# Mutating a nanobody against a PadR family regulator

The target is a PadR family transcriptional regulator from Brevundimonas sp.

Target sequence: MNPFPRKPSAQTCLVLEALAGAGADPLYGLEIAARTKLKSGTLYPILARLSDRGLVEGEWLQPERPGRPPRHAYRLSAAGRKAVEELRKRGERSINLELAGQMT

Starting nanobody, numbered sequentially rather than by an antibody scheme: QVKLQESGGGLVQPGGSLRLSCASSVPISSIPWMGWYRQAPGKQRELVAGIWNNGSPNYADSVKGRFTISRDDAKNTVFLQMNSLTTEDTAVYYCNAILLVRPMEYDYWGQGTQVTVSS

All structures and outcomes here are computed predictions, and none is a laboratory measurement.

1. Problem: What does p.Met104Thr do in CDR3 of the starting nanobody, the first template? Solution: It is predicted to destabilize the complex. Met104 lies against the target's Gly29, Leu30 and Ser40, whereas threonine makes no lasting contact. The short, branched side chain probably cannot reach the surface that methionine covers.

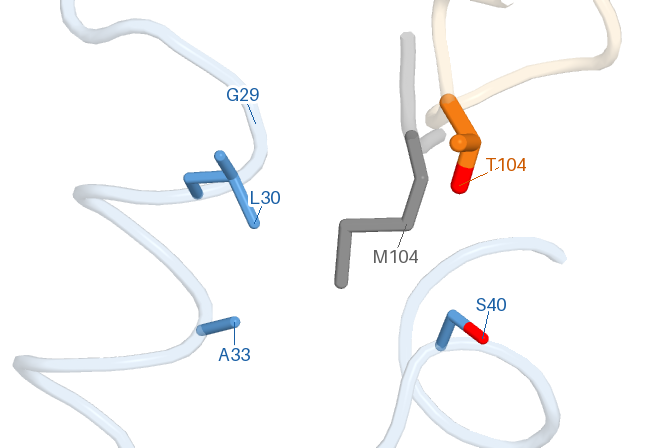
Close-up of p.Met104Thr near target Gly29, Leu30, Ala33 and Ser40, with the old side chain in gray, the new one in orange and target residues in blue. Throughout, dashed lines are the polar contacts of just the one model drawn; the text follows the consensus of the predictions, so the two can differ.

2. Problem: How does the CDR3 mutation p.Asn96Ile fare? Solution: It underperforms badly in silico. Asn96 rests against Pro69 in a target loop, but with isoleucine the nanobody cannot be placed on the target reliably. A hydrophobic residue might seem a natural partner for proline, yet this site may need asparagine's compact shape or polar amide.

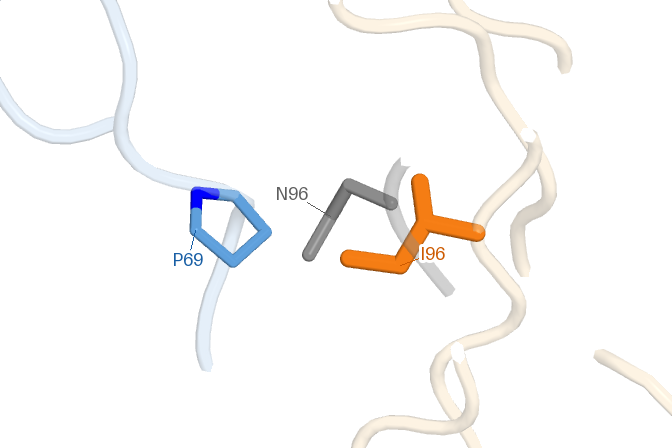
Position 96 in p.Asn96Ile, with target Pro69.

3. Problem: What follows from p.Trp33Met in CDR1? Solution: It is expected to hurt severely. Trp33 contacts the target's Pro70, and the methionine design has no dependable binding pose. Aromatic faces pair well with proline rings, and a flexible chain is probably a poor substitute for that flat surface.

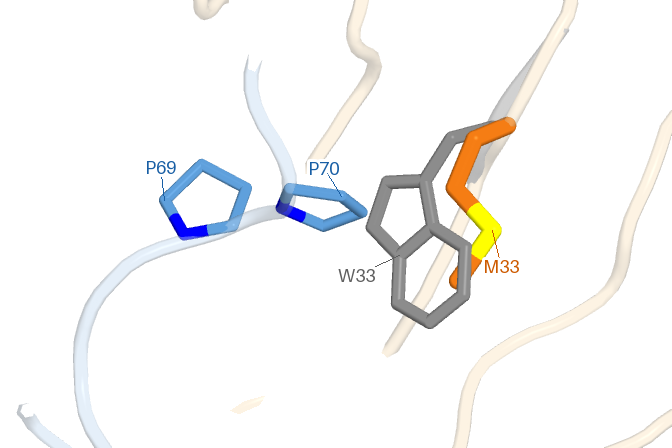
The p.Trp33Met variant laid onto the earlier design's pose, with target Pro69 and Pro70.

4. Problem: What happens when CDR3 takes p.Pro103Gly? Solution: The design is about level with the template in silico, so the template stays. Proline touches the target's Ser40, Leu43, Tyr44 and Tyr74; glycine instead makes a backbone hydrogen bond to Tyr74. The binder's Met104 leaves target Gly29 and Leu30 for Tyr44, which the binder's Arg102 releases. The new bond may roughly offset the lost packing.

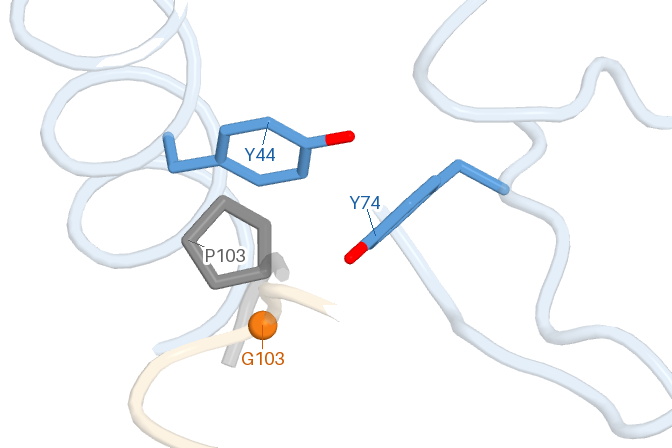
Close-up of p.Pro103Gly with target Tyr44 and Tyr74, the old binder laid onto the new pose.

5. Problem: How does the complex respond to p.Pro32Tyr in CDR1? Solution: The mutation is predicted to destabilize it greatly. Both residues contact Trp60 on a target strand, and the binder's Ile98 even gains a contact with target Pro70. The contacts do not explain the loss.

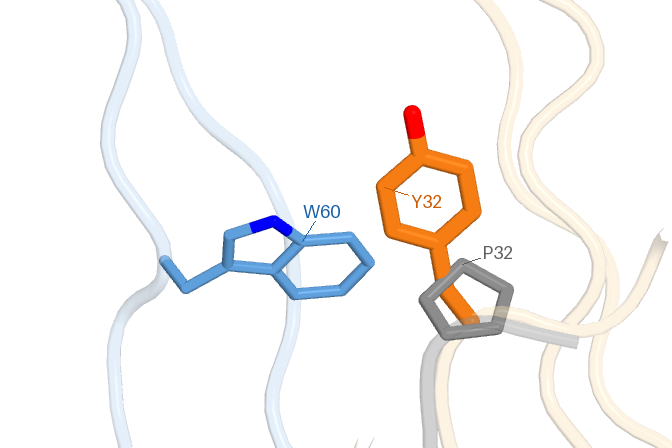
Old and new side chains of p.Pro32Tyr beside target Trp60.

6. Problem: What is the effect of p.Asp107Glu in CDR3? Solution: It is predicted to stabilize the complex, and this design becomes the template. Aspartate only grazes the target's Pro69, while glutamate packs against it and forms a salt bridge with target Arg68. One extra methylene apparently brings the same negative charge within reach of the arginine.

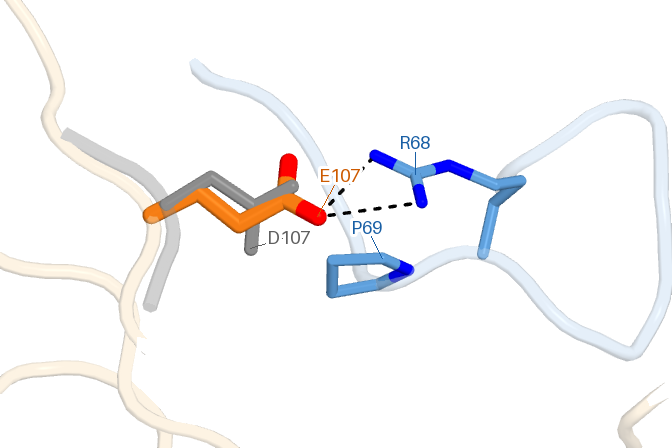
The p.Asp107Glu site, with target Arg68 and Pro69.

7. Problem: How does p.Trp52Phe in CDR2 compare with this template? Solution: It underperforms in silico. Phenylalanine keeps both of tryptophan's partners, the target's Trp60 and Pro70, so no lost contact accounts for the result. The smaller ring may cover them less fully, though that is a tentative reading.

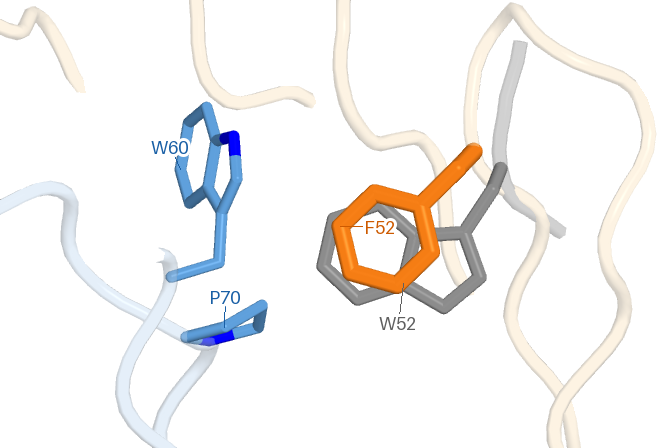
Close-up of p.Trp52Phe with target Trp60 and Pro70.

8. Problem: What does p.Pro103Met bring to CDR3? Solution: It is expected to help and is carried into the template. Methionine gives up proline's contacts with target Ser40, Leu43 and Tyr44, keeps Leu47 and Tyr74, and adds Ala48 and Ser51 along the helix. Its backbone also hydrogen bonds to Tyr74. Nearby, the binder's Met104 gains target Tyr44 and loses Leu30, while binder Arg102 and Glu107 stop packing against Tyr44 and Pro69, respectively. Glycine makes a backbone bond here too without a net gain, so the long nonpolar side chain probably supplies the advantage.

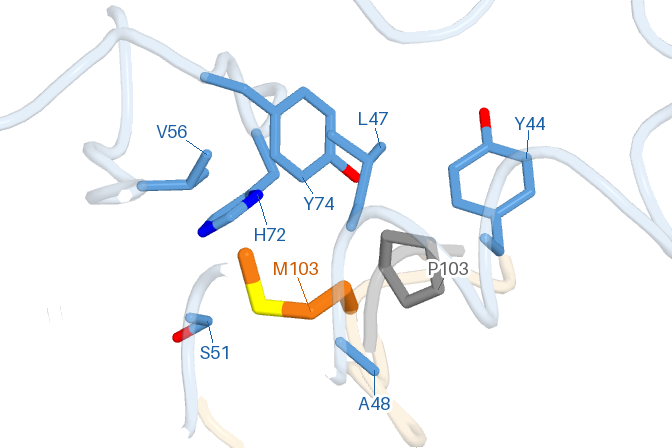
Close-up of p.Pro103Met with target Tyr44, Leu47, Ala48, Ser51, Val56, His72 and Tyr74, the old binder laid onto the new pose.

9. Problem: What comes of p.Glu105Pro, also in CDR3? Solution: The design outperforms the template in silico and replaces it. Glutamate's packing and salt bridge with target Arg71 disappear, as does its hydrogen bond to the His72 backbone. Proline sits against the target's Tyr44 and His72, and the binder's Glu107 regains Pro69. Ring packing and a stiffer loop plausibly outweigh the polar contacts given up.

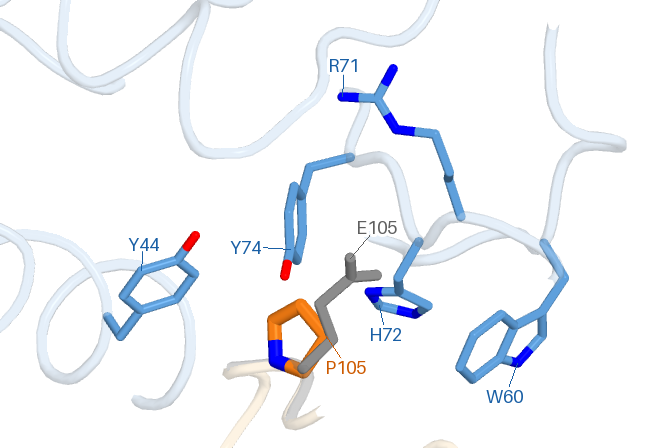
The p.Glu105Pro site among target Tyr44, Trp60, Arg71, His72 and Tyr74.

10. Problem: Does p.Trp52Arg in CDR2 alter the prediction? Solution: Yes, it is expected to hurt. Tryptophan lies firmly against the target's Trp60 and Pro70, but arginine merely brushes them. Although arginine can stack on aromatic rings, this patch seems to prefer a broad, uncharged face.

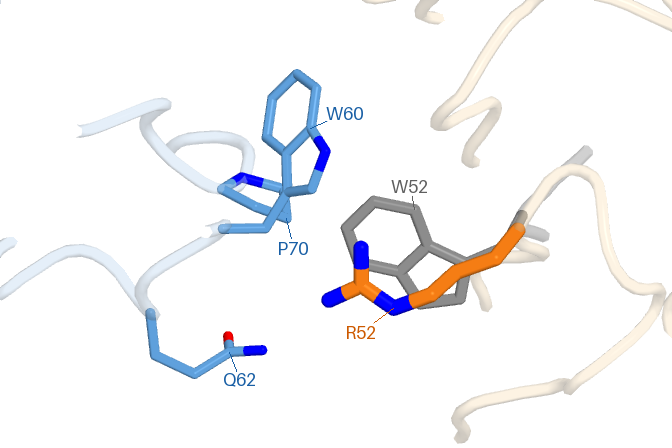
Close-up of p.Trp52Arg with target Trp60, Gln62 and Pro70.

11. Problem: Where does the CDR2 mutation p.Asn58Lys leave the design? Solution: It is expected to make little difference and is not adopted. Asparagine and lysine each make only glancing contact with Gln62 in the target loop. The position probably lies too near the rim for the added length and charge to matter.

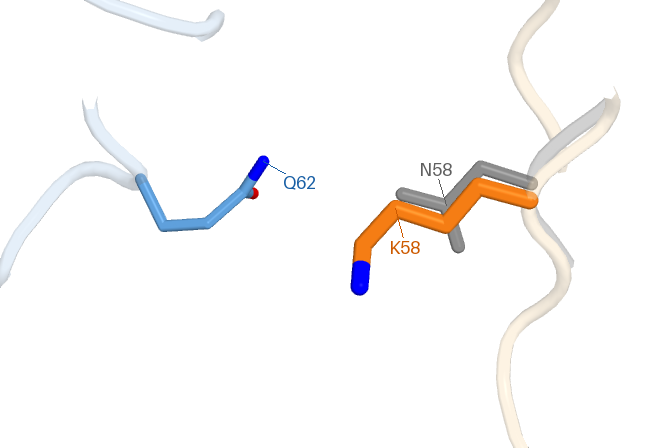
Position 58 in p.Asn58Lys, with target Gln62.

12. Problem: How does p.Met104Gly play out in CDR3? Solution: It is predicted to destabilize the complex. Met104 now rests on the target's Tyr44, whereas glycine hardly meets Tyr44 or Tyr74. The binder's Pro105 also loses target His72, and its Glu107 no longer packs against Pro69. Removing the side chain seems to loosen the neighboring stretch of CDR3 as well.

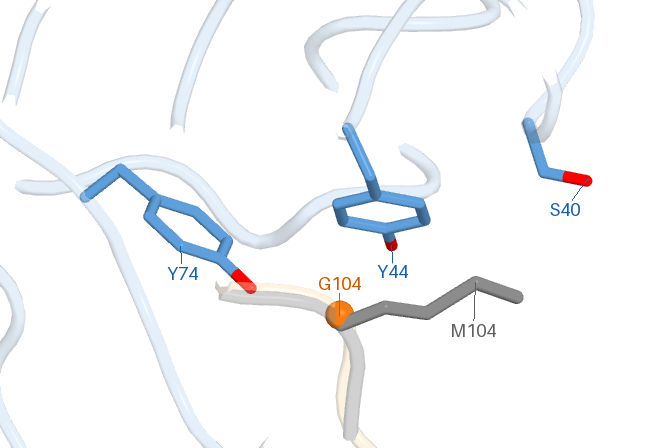
The p.Met104Gly site, with target Ser40, Tyr44 and Tyr74.

13. Problem: What does p.Pro32Lys do in CDR1? Solution: It performs about the same in silico, and the template keeps proline. Lysine maintains the contact with target Trp60, presumably through the hydrocarbon part of its chain. Proline is therefore not essential, and the earlier tyrosine result may reflect a difficulty with a bulky, rigid ring.

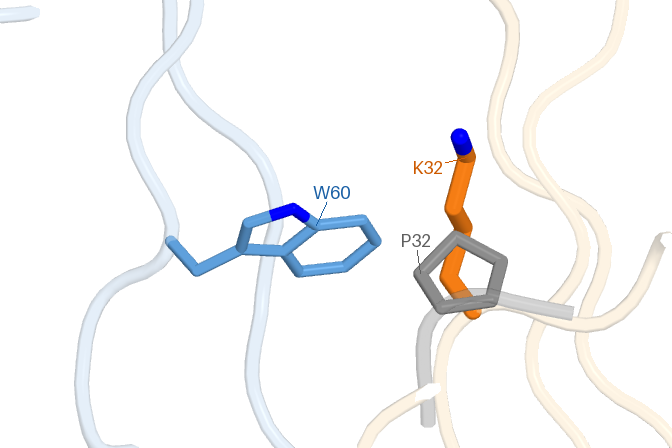
Old and new side chains of p.Pro32Lys beside target Trp60.

14. Problem: What is the outcome of p.Asn96His in CDR3? Solution: It underperforms the template in silico. Histidine still touches the target's Pro69, but the binder's framework loses contacts: Tyr37 leaves target Arg68, and Arg45 loses its hydrogen bond to the Gly67 backbone. Arg45 also ends up farther from the like-charged Arg68, evidently without enough benefit to compensate. Together with the isoleucine result, this suggests that bulkier residues disturb the seating of the target loop.

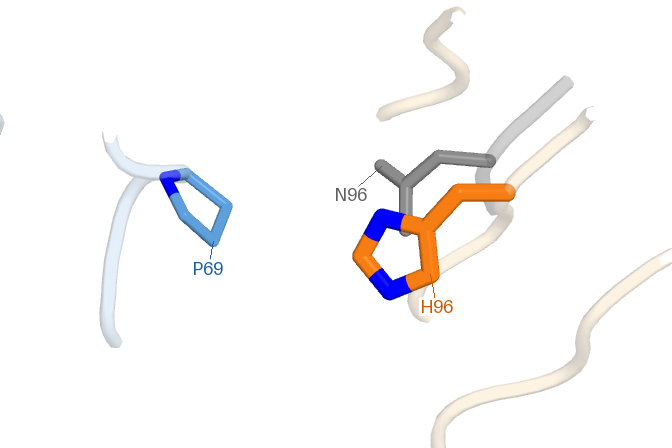
Close-up of p.Asn96His with target Pro69.

15. Problem: How does CDR3 respond to p.Met104Ile? Solution: The mutation is expected to hurt. Isoleucine preserves the contact with target Tyr44, but the binder's Pro105 loses that residue and its Arg102 loses target Ala48. Hydrophobicity alone appears insufficient. Since threonine and glycine also fall short, methionine's long, unbranched shape is probably what suits the site.

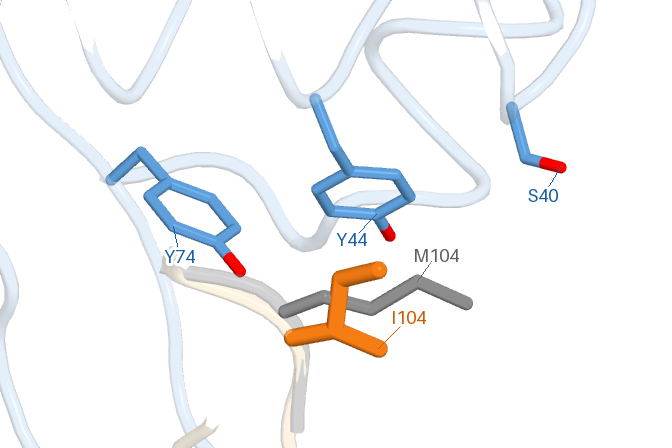
The p.Met104Ile site, with target Ser40, Tyr44 and Tyr74.

16. Problem: What does p.Trp52Phe in CDR2 do on the template that carries Met103 and Pro105? Solution: It is predicted to leave stability about unchanged, and tryptophan stays. Either ring contacts the target's Trp60 and Pro70. The contacts do not show why the earlier penalty is absent, so the preference for tryptophan over phenylalanine may be modest or depend on the rest of the binder.

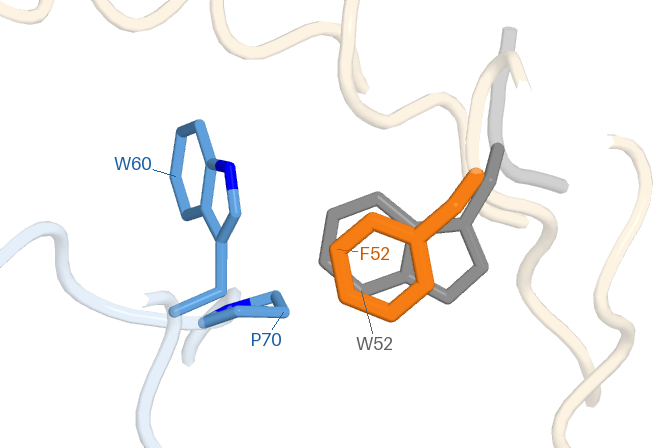
Both side chains of p.Trp52Phe, with target Trp60 and Pro70.

17. Problem: What results from p.Pro105Gly in CDR3? Solution: It is predicted to destabilize the complex. Proline lies against the target's Tyr44 and His72, while glycine holds no persistent contact, and the binder's Arg102 slips off target Ala48. This suggests that proline's earlier gain comes from its own packing and rigidity, beyond simply removing glutamate.

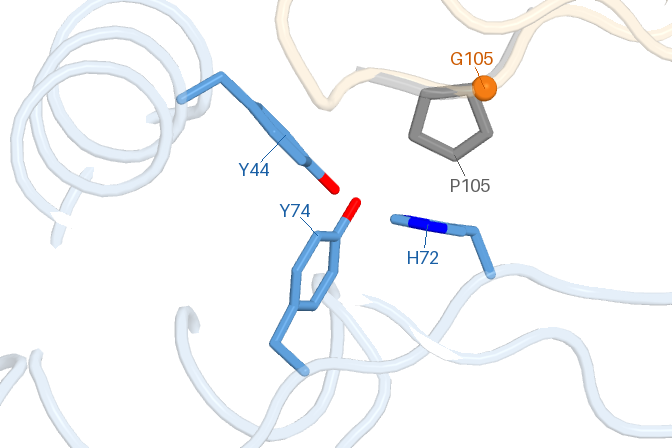
Close-up of p.Pro105Gly with target Tyr44, His72 and Tyr74.

The best design overall carries p.Pro103Met, p.Glu105Pro and p.Asp107Glu. It far outperforms the starting nanobody in silico, and its interface is predicted with confidence.

Final sequence: QVKLQESGGGLVQPGGSLRLSCASSVPISSIPWMGWYRQAPGKQRELVAGIWNNGSPNYADSVKGRFTISRDDAKNTVFLQMNSLTTEDTAVYYCNAILLVRMMPYEYWGQGTQVTVSS

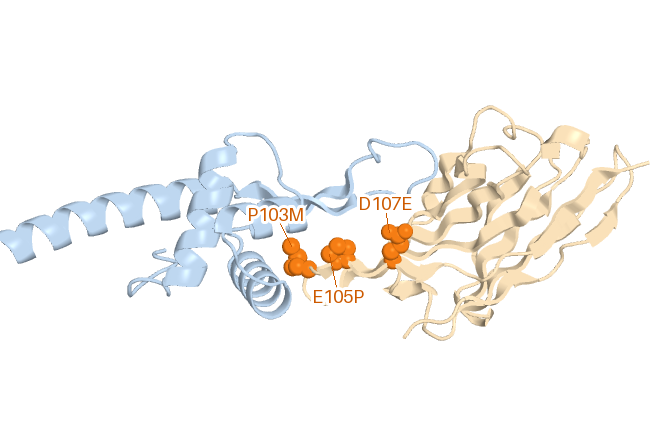
The whole final complex, with the target in pale blue, the binder in pale orange and side chains that differ from the start as orange spheres.

What does this target want from a binder? Along its helix and neighboring strand, the predictions favor nonpolar side chains of particular shapes in CDR3. Binder position 103 does best with a long residue that reaches target Leu47, Ala48 and Ser51 while its backbone bonds to Tyr74. Position 104 favors unbranched methionine against target Tyr44, and position 105 favors proline against Tyr44 and His72.

Around the target's Trp60, Pro69 and Pro70, the predictions favor aromatic residues at binder positions 33 and 52, compact asparagine at 96, and proline or lysine at 32. The binder's Tyr37, Arg45, Ile98, Leu100 and Trp109 also contact this region, though none is tested by mutation. Charge is favored where it reaches a partner, as binder Glu107 reaches target Arg68. Binder Arg102 also pairs with target Asp52 in the final model, but position 105 shows that a salt bridge can be worth trading for packing.

The predictions argue against shortening or branching binder residue 104, using glycine at 105, enlarging 96, placing tyrosine at 32, or giving up the aromatic ring at 33 or 52.